The binder covered a surface of a bacterial Rrf2 family protein where helices and loops displayed many arginines and lysines around a small nonpolar patch. All structures and outcomes here came from a prediction model, and real binding may differ.

Target: MLLTREMDYALRILRALYLDGQLSAAAIAEKEHMPKAVTLKILKRLHAAGLVGSHRGPSGGYLIRRSCEELYLRDLFLALGDPVFVNRCQRPGYRCENRRPDSCGVCRELSRIQRALDGELRKTPLSAMFQEL

Starting binder: GEEEFKRLLKEFRAKFKEFKKIVKKIEKRGASPKDVEKALELKEELNELQFDILEELDKLLKEGGPEYEKYFKEVDEFDPVAIALHNELAQ

The binder's second helix made most of the initial contacts. Its Phe51 and Leu54 covered the patch around target Val38, while acidic side chains paired with the surrounding positive charges. Each mutant was compared with the working design, the best binder up to that point.

## Mutant 1: E37D and H86R

Binder Glu37, in the second helix, formed a salt bridge with target Arg88. His86, in the third, grazed target Leu78, Ala79 and Gly81. The mutant was more likely to bind, by the model, and became the working design.

Asp37 bridged both Arg88 and Arg91 of the target, and Arg86 settled against target Gly81. The shorter acid may have sat better between the two arginines, although either replacement could have supplied the gain.

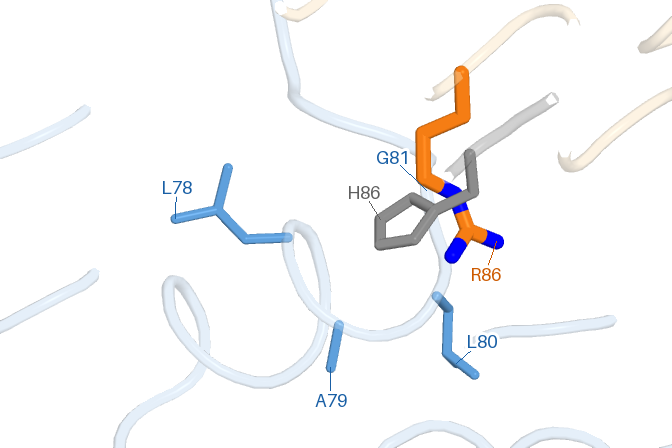
H86R beside target Leu78 to Gly81, with the old side chain gray, the new one orange and the target's residues blue. Each close-up shows one of several predicted models, with close polar atoms joined by dashes; some don't hold up in repeat predictions, and the text doesn't count them.

## Mutant 2: L40R and F51Y

Binder Leu40 rested on target Arg91, and Phe51 on target Glu6, Val38 and Ile42. The model rated this mutant far less likely to bind, and it was dropped.

No reliable placement of the binder emerged, so its contacts could not be read. Arginine may have been repelled by target Arg91, or the tyrosine hydroxyl may have been costly to bury.

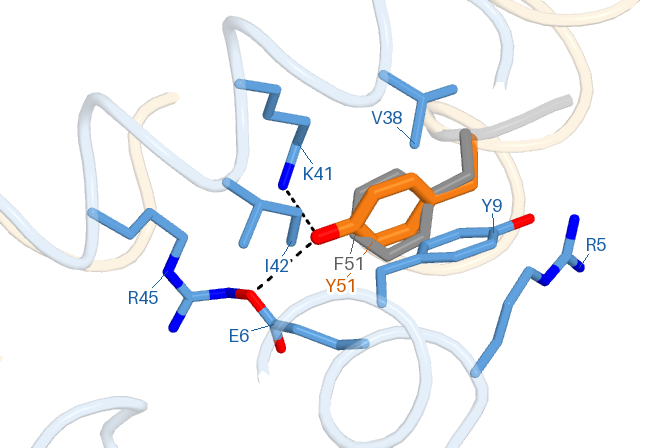
F51Y with target Arg5, Glu6, Tyr9, Val38 and Ile42.

## Mutant 3: F51L and E88L

Binder Phe51 lay against target Glu6, Val38 and Ile42, whereas Glu88, in the third helix, had no lasting partner. The mutant was about as likely to bind, by the model, and the working design stayed.

Leu51 touched target Arg5 and Glu6, and Leu88 remained out of contact. A smaller hydrophobic side chain apparently sufficed at position 51.

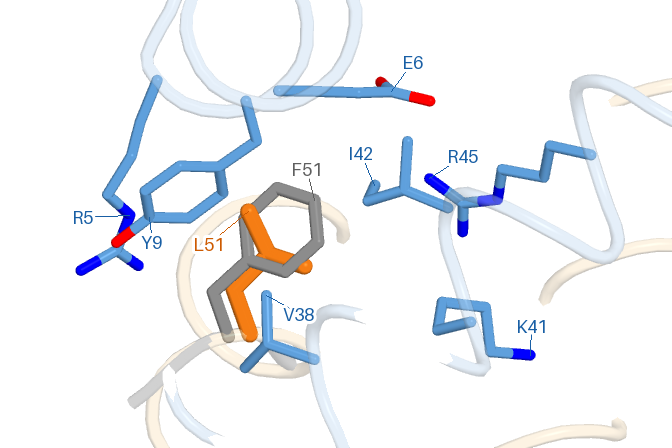
F51L among target Arg5, Glu6, Val38 and Ile42.

## Mutant 4: P33N and Q50E

Binder Pro33, at the start of the second helix, leaned on target Arg95. Gln50 lay along target Lys41 and hydrogen-bonded to Arg45. Binding became more likely, by the model, and both replacements were carried forward.

Asn33 touched target Tyr94 and Arg95 and hydrogen-bonded to the latter's backbone, which proline's ring cannot do. Glu50 formed salt bridges with target Lys41 and Arg45, and binder Asp76 gained one with target Lys44. Both replacements plausibly helped, but their shares were unknown.

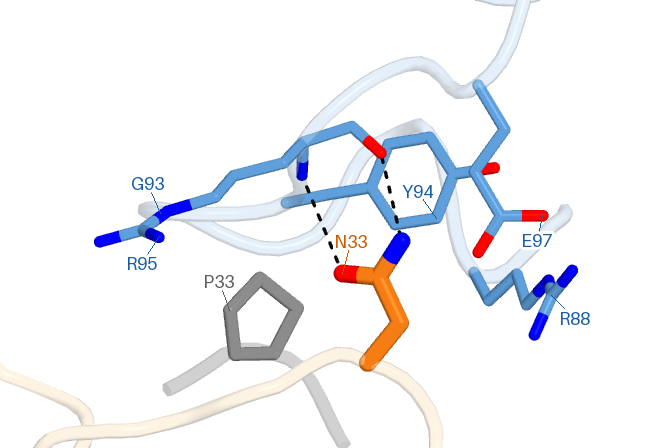
P33N near target Tyr94 and Arg95.

## Mutant 5: K43R and F78L

Binder Lys43 bonded to the backbone of target Gly81 and paired with Asp82. Phe78, in the third helix, only brushed target Arg45. By the model, this mutant was far less likely to bind, and it was discarded.

Arg43 kept both interactions, and Leu78 grazed target Lys41. Binder Asn47 lost its hydrogen bond to target Glu6, but other contacts formed, leaving the size of the drop unexplained.

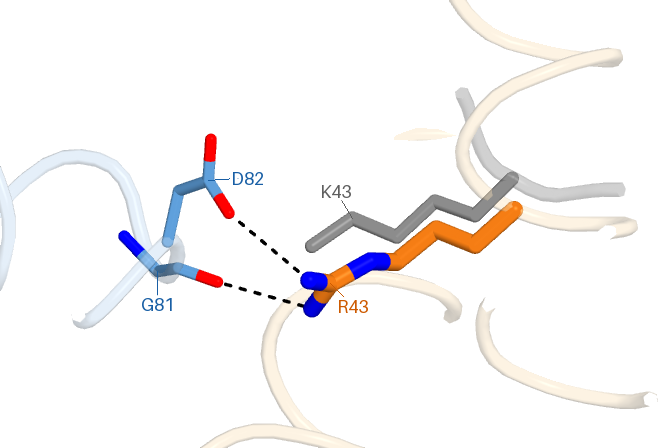
K43R beside target Gly81 and Asp82.

## Mutant 6: E55S and D79N

Binder Glu55 touched target Pro35, and Asp79, in the third helix, bridged target Lys41 and Arg45. The result was less likely to bind, by the model, and was not kept.

Ser55 still reached the proline, but Asn79 made only a hydrogen bond to target Lys41. Binder Asn47 and Glu50 also lost their bonds to target Arg45. Removing a negative charge from this basic cluster was the likelier cause.

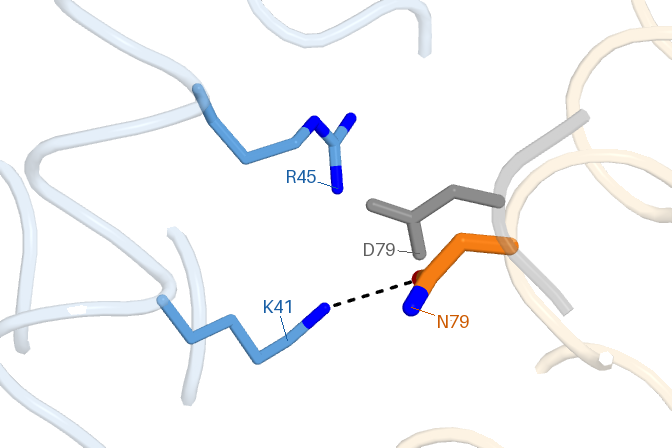
D79N facing target Lys41 and Arg45.

## Mutant 7: D58V and R86N

Binder Asp58, late in the second helix, hydrogen-bonded to the backbone of target Lys36 and Ala37. Arg86 rested on target Gly81. The model judged binding less likely, so the working design stood.

Asn86 kept the glycine contact, while Val58 merely skimmed target Ala37. Aspartate can cap the exposed backbone amides at the start of a helix and valine cannot, which may account for the loss.

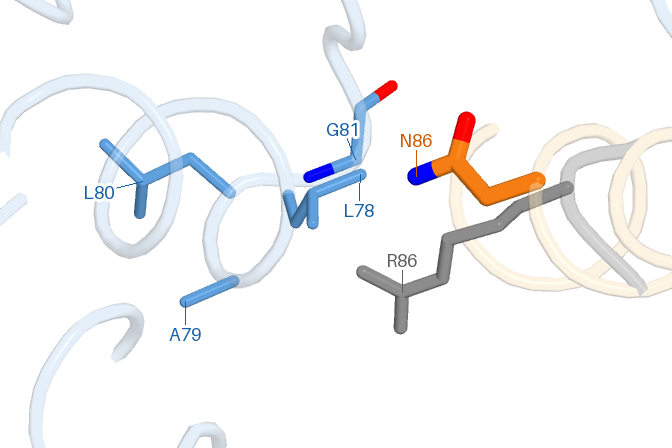
R86N next to target Leu78 to Gly81.

## Mutant 8: K43R, E55K and F78L

Binder Lys43 engaged target Gly81 and Asp82, Glu55 touched target Pro35, and Phe78 brushed target Arg45. This combination was far less likely to bind, by the model, and was set aside.

Arg43 kept its salt bridge but lost the backbone bond and approached target Arg91, while Lys55 neared target Arg5. Leu78 grazed target Lys41. Like charges may have contributed, though K43R and F78L had already fared as poorly without E55K.

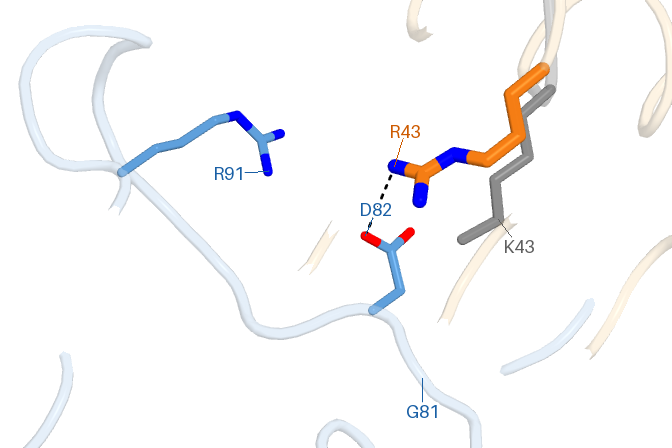
K43R with target Gly81, Asp82 and Arg91.

## Mutant 9: E50V and F51H

Binder Glu50 paired with target Lys41 and Arg45, and Phe51 covered target Arg5, Glu6, Val38 and Ile42. The modelled likelihood of binding fell sharply, and neither replacement was retained.

The model could not position this binder with confidence. Valine removed a well-matched charge and histidine brought polarity to a partly nonpolar patch, so either could have undermined the center of the interface.

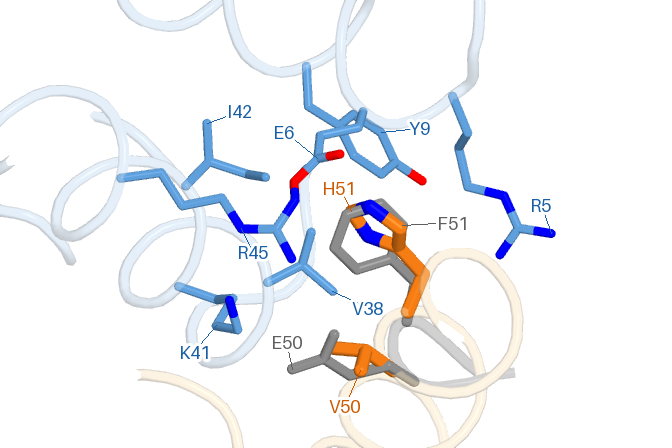
E50V and F51H near target Arg5, Glu6, Val38, Lys41, Ile42 and Arg45.

## Mutant 10: D37E and D52N

Binder Asp37 bridged target Arg88 and Arg91, and Asp52 paired with target Arg5. The mutant proved far less likely to bind, by the model, and was dropped.

Glu37 touched target Arg88 but formed a salt bridge only with Arg91, and Asn52 was left with a hydrogen bond to target Arg5. These conservative replacements thus cost two ion pairs, suggesting that both reach and charge mattered.

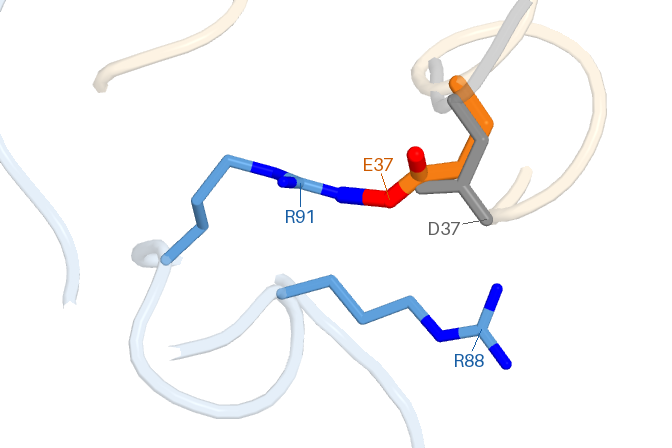
D37E beside target Arg88 and Arg91.

## Mutant 11: N33E and D52E

Binder Asn33 lay against target Tyr94 and Arg95, bonding to the latter's backbone, and Asp52 paired with target Arg5. By the model, binding was far less likely, and the working design was unchanged.

No dependable complex was predicted. Glutamate at 33 may have been repelled by nearby target Glu97, or the longer acid at 52 may have fitted poorly. Adding negative charge was evidently not enough, even on this basic surface.

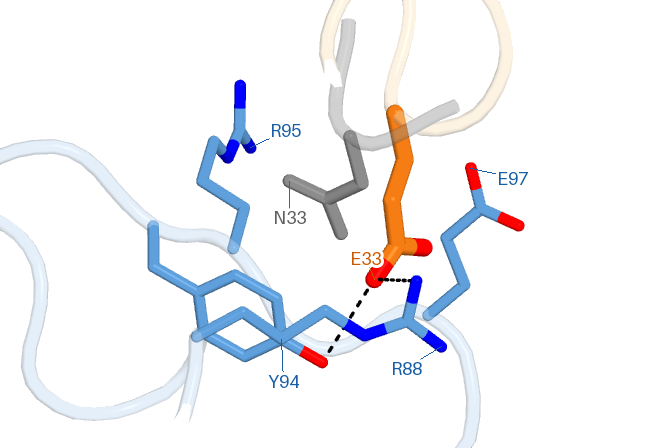
N33E near target Arg88, Tyr94, Arg95 and Glu97.

## Mutant 12: A39G, E44G and E55K

In the binder's second helix, Ala39 had no regular partner, Glu44 grazed target Met1, and Glu55 touched target Pro35. The model found this mutant about equally likely to bind, and it was not adopted.

Neither glycine held a contact, and Lys55 still rested on the proline. That contact probably used the side chain's carbon stem, which would explain why reversing the charge was tolerated.

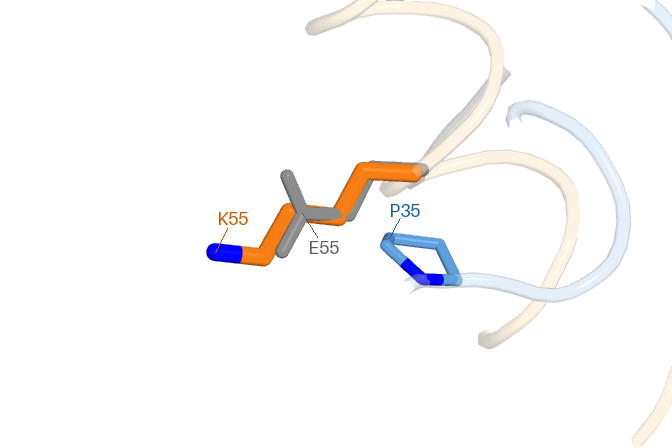
E55K next to target Pro35.

## Mutant 13: I22T, F51L and E55K

Binder Ile22, in the first helix, lay outside the interface. Phe51 covered target Arg5, Glu6, Val38 and Ile42, and Glu55 touched target Pro35. This mutant was more likely to bind, by the model, and became the working design with all three replacements.

Leu51 nestled against target Arg5, Glu6 and Tyr9, Lys55 stayed on the proline, and Thr22 made no contact. F51L and E55K had each appeared in a neutral mutant, so the gain may have come from their combination or from Thr22. The contacts did not settle it.

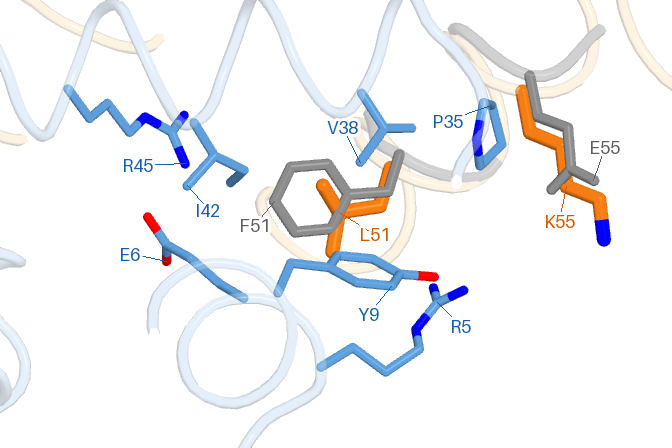
F51L and E55K with target Arg5, Glu6, Tyr9 and Pro35.

## Mutant 14: N33Q, V36Q and R86V

Binder Asn33 engaged target Tyr94 and Arg95, Val36 leaned on target Arg91, and Arg86 on target Gly81. The model made this mutant less likely to bind, and it was discarded.

Gln33 kept the backbone bond and the tyrosine contact, and Val86 still met the glycine. Gln36, however, lost target Arg91, as did binder Asp37. The valine at 36 may have helped hold that arginine in place for its salt bridge.

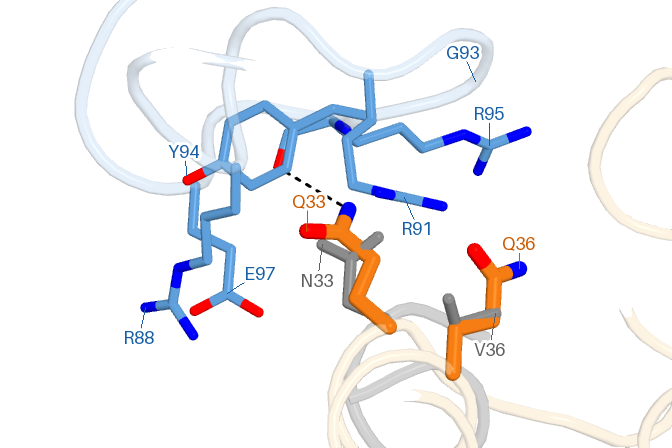
N33Q and V36Q near target Arg88, Arg91, Tyr94 and Arg95.

## Mutant 15: N47D and R86F

Binder Asn47, midway along the second helix, hydrogen-bonded to target Glu6 and Arg45, and Arg86 touched target Gly81. Binding was less likely, by the model, and the working design remained.

Asp47 sat close to the like charge of target Glu6. Phe86 kept the glycine contact, but binder Lys43 lost its bond there. An amide, which both donates and accepts hydrogen bonds, probably suited a site between opposite charges better than an acid.

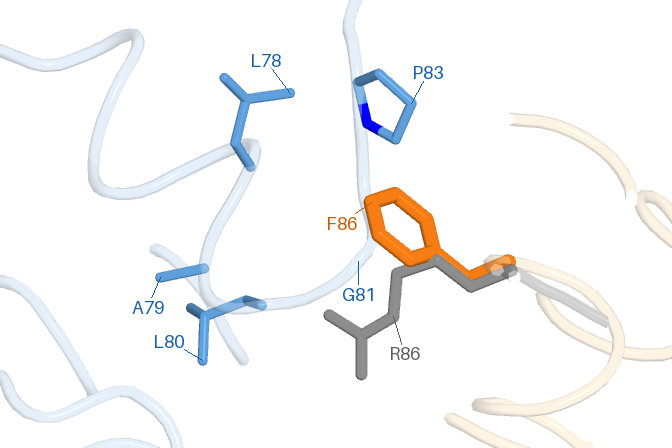
R86F beside target Leu78 to Gly81 and Pro83.

## Mutant 16: K43Q and L54Y

Binder Lys43 bonded to target Gly81 and Asp82, and Leu54 lay on target Ala37, Val38 and Lys41. By the model, the mutant was far less likely to bind, and it was not kept.

Gln43 lost both partners, and binder Asn47 lost target Glu6. Tyr54 touched the same residues as leucine. The missing lysine interactions offered the simpler explanation, though the ring's bulk may also have mattered.

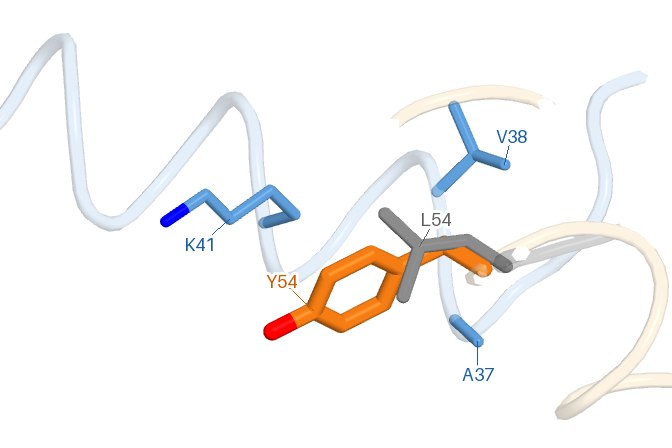
L54Y against target Ala37, Val38 and Lys41.

## What the target wanted from a binder

The best design was mutant 13, carrying I22T, P33N, E37D, Q50E, F51L, E55K and H86R. It was far more likely to bind than the starting binder, by the model, and its interface was predicted with confidence.

Final binder: GEEEFKRLLKEFRAKFKEFKKTVKKIEKRGASNKDVDKALELKEELNELELDILKELDKLLKEGGPEYEKYFKEVDEFDPVAIALRNELAQ

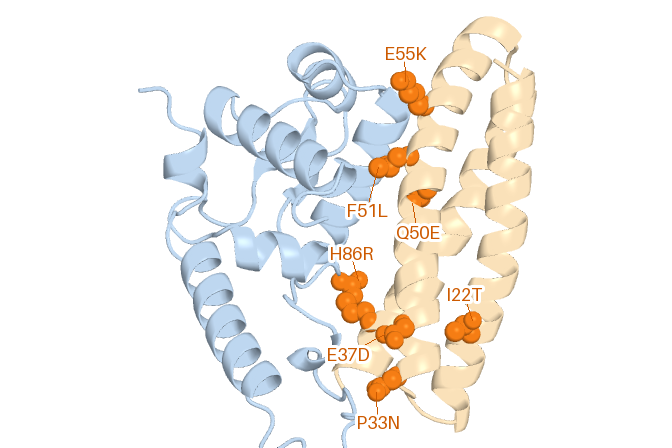
The whole final complex, with the target pale blue, the binder pale orange and side chains differing from the start as orange spheres.

Replacements were always tested together, so preferences at single positions remained inferences. The predictions favored acids facing the target's basic residues: binder Asp37 at Arg88 and Arg91, Glu48 and Asp52 at Arg5, and Glu50, Asp76 and Asp79 at the cluster of Lys41, Lys44 and Arg45. They also favored modest hydrophobic side chains, with binder Val36 and Leu40 against target Arg91, Leu54 over target Ala37 and Val38, and leucine or phenylalanine at binder position 51.

Precise polar contacts completed the interface: binder Asn33 and Asp58 to the target backbone, Asn47 between target Glu6 and Arg45, and Lys43 at target Gly81 and Asp82. Binder position 55 accepted either charge, while arginine at 86 outperformed the alternatives tried, without a clear reason in its contacts. The predictions argued against neutralizing paired acids, lengthening the aspartates at 37 and 52, replacing Lys43, placing an acid at 33 or 47, or putting a polar ring at 51.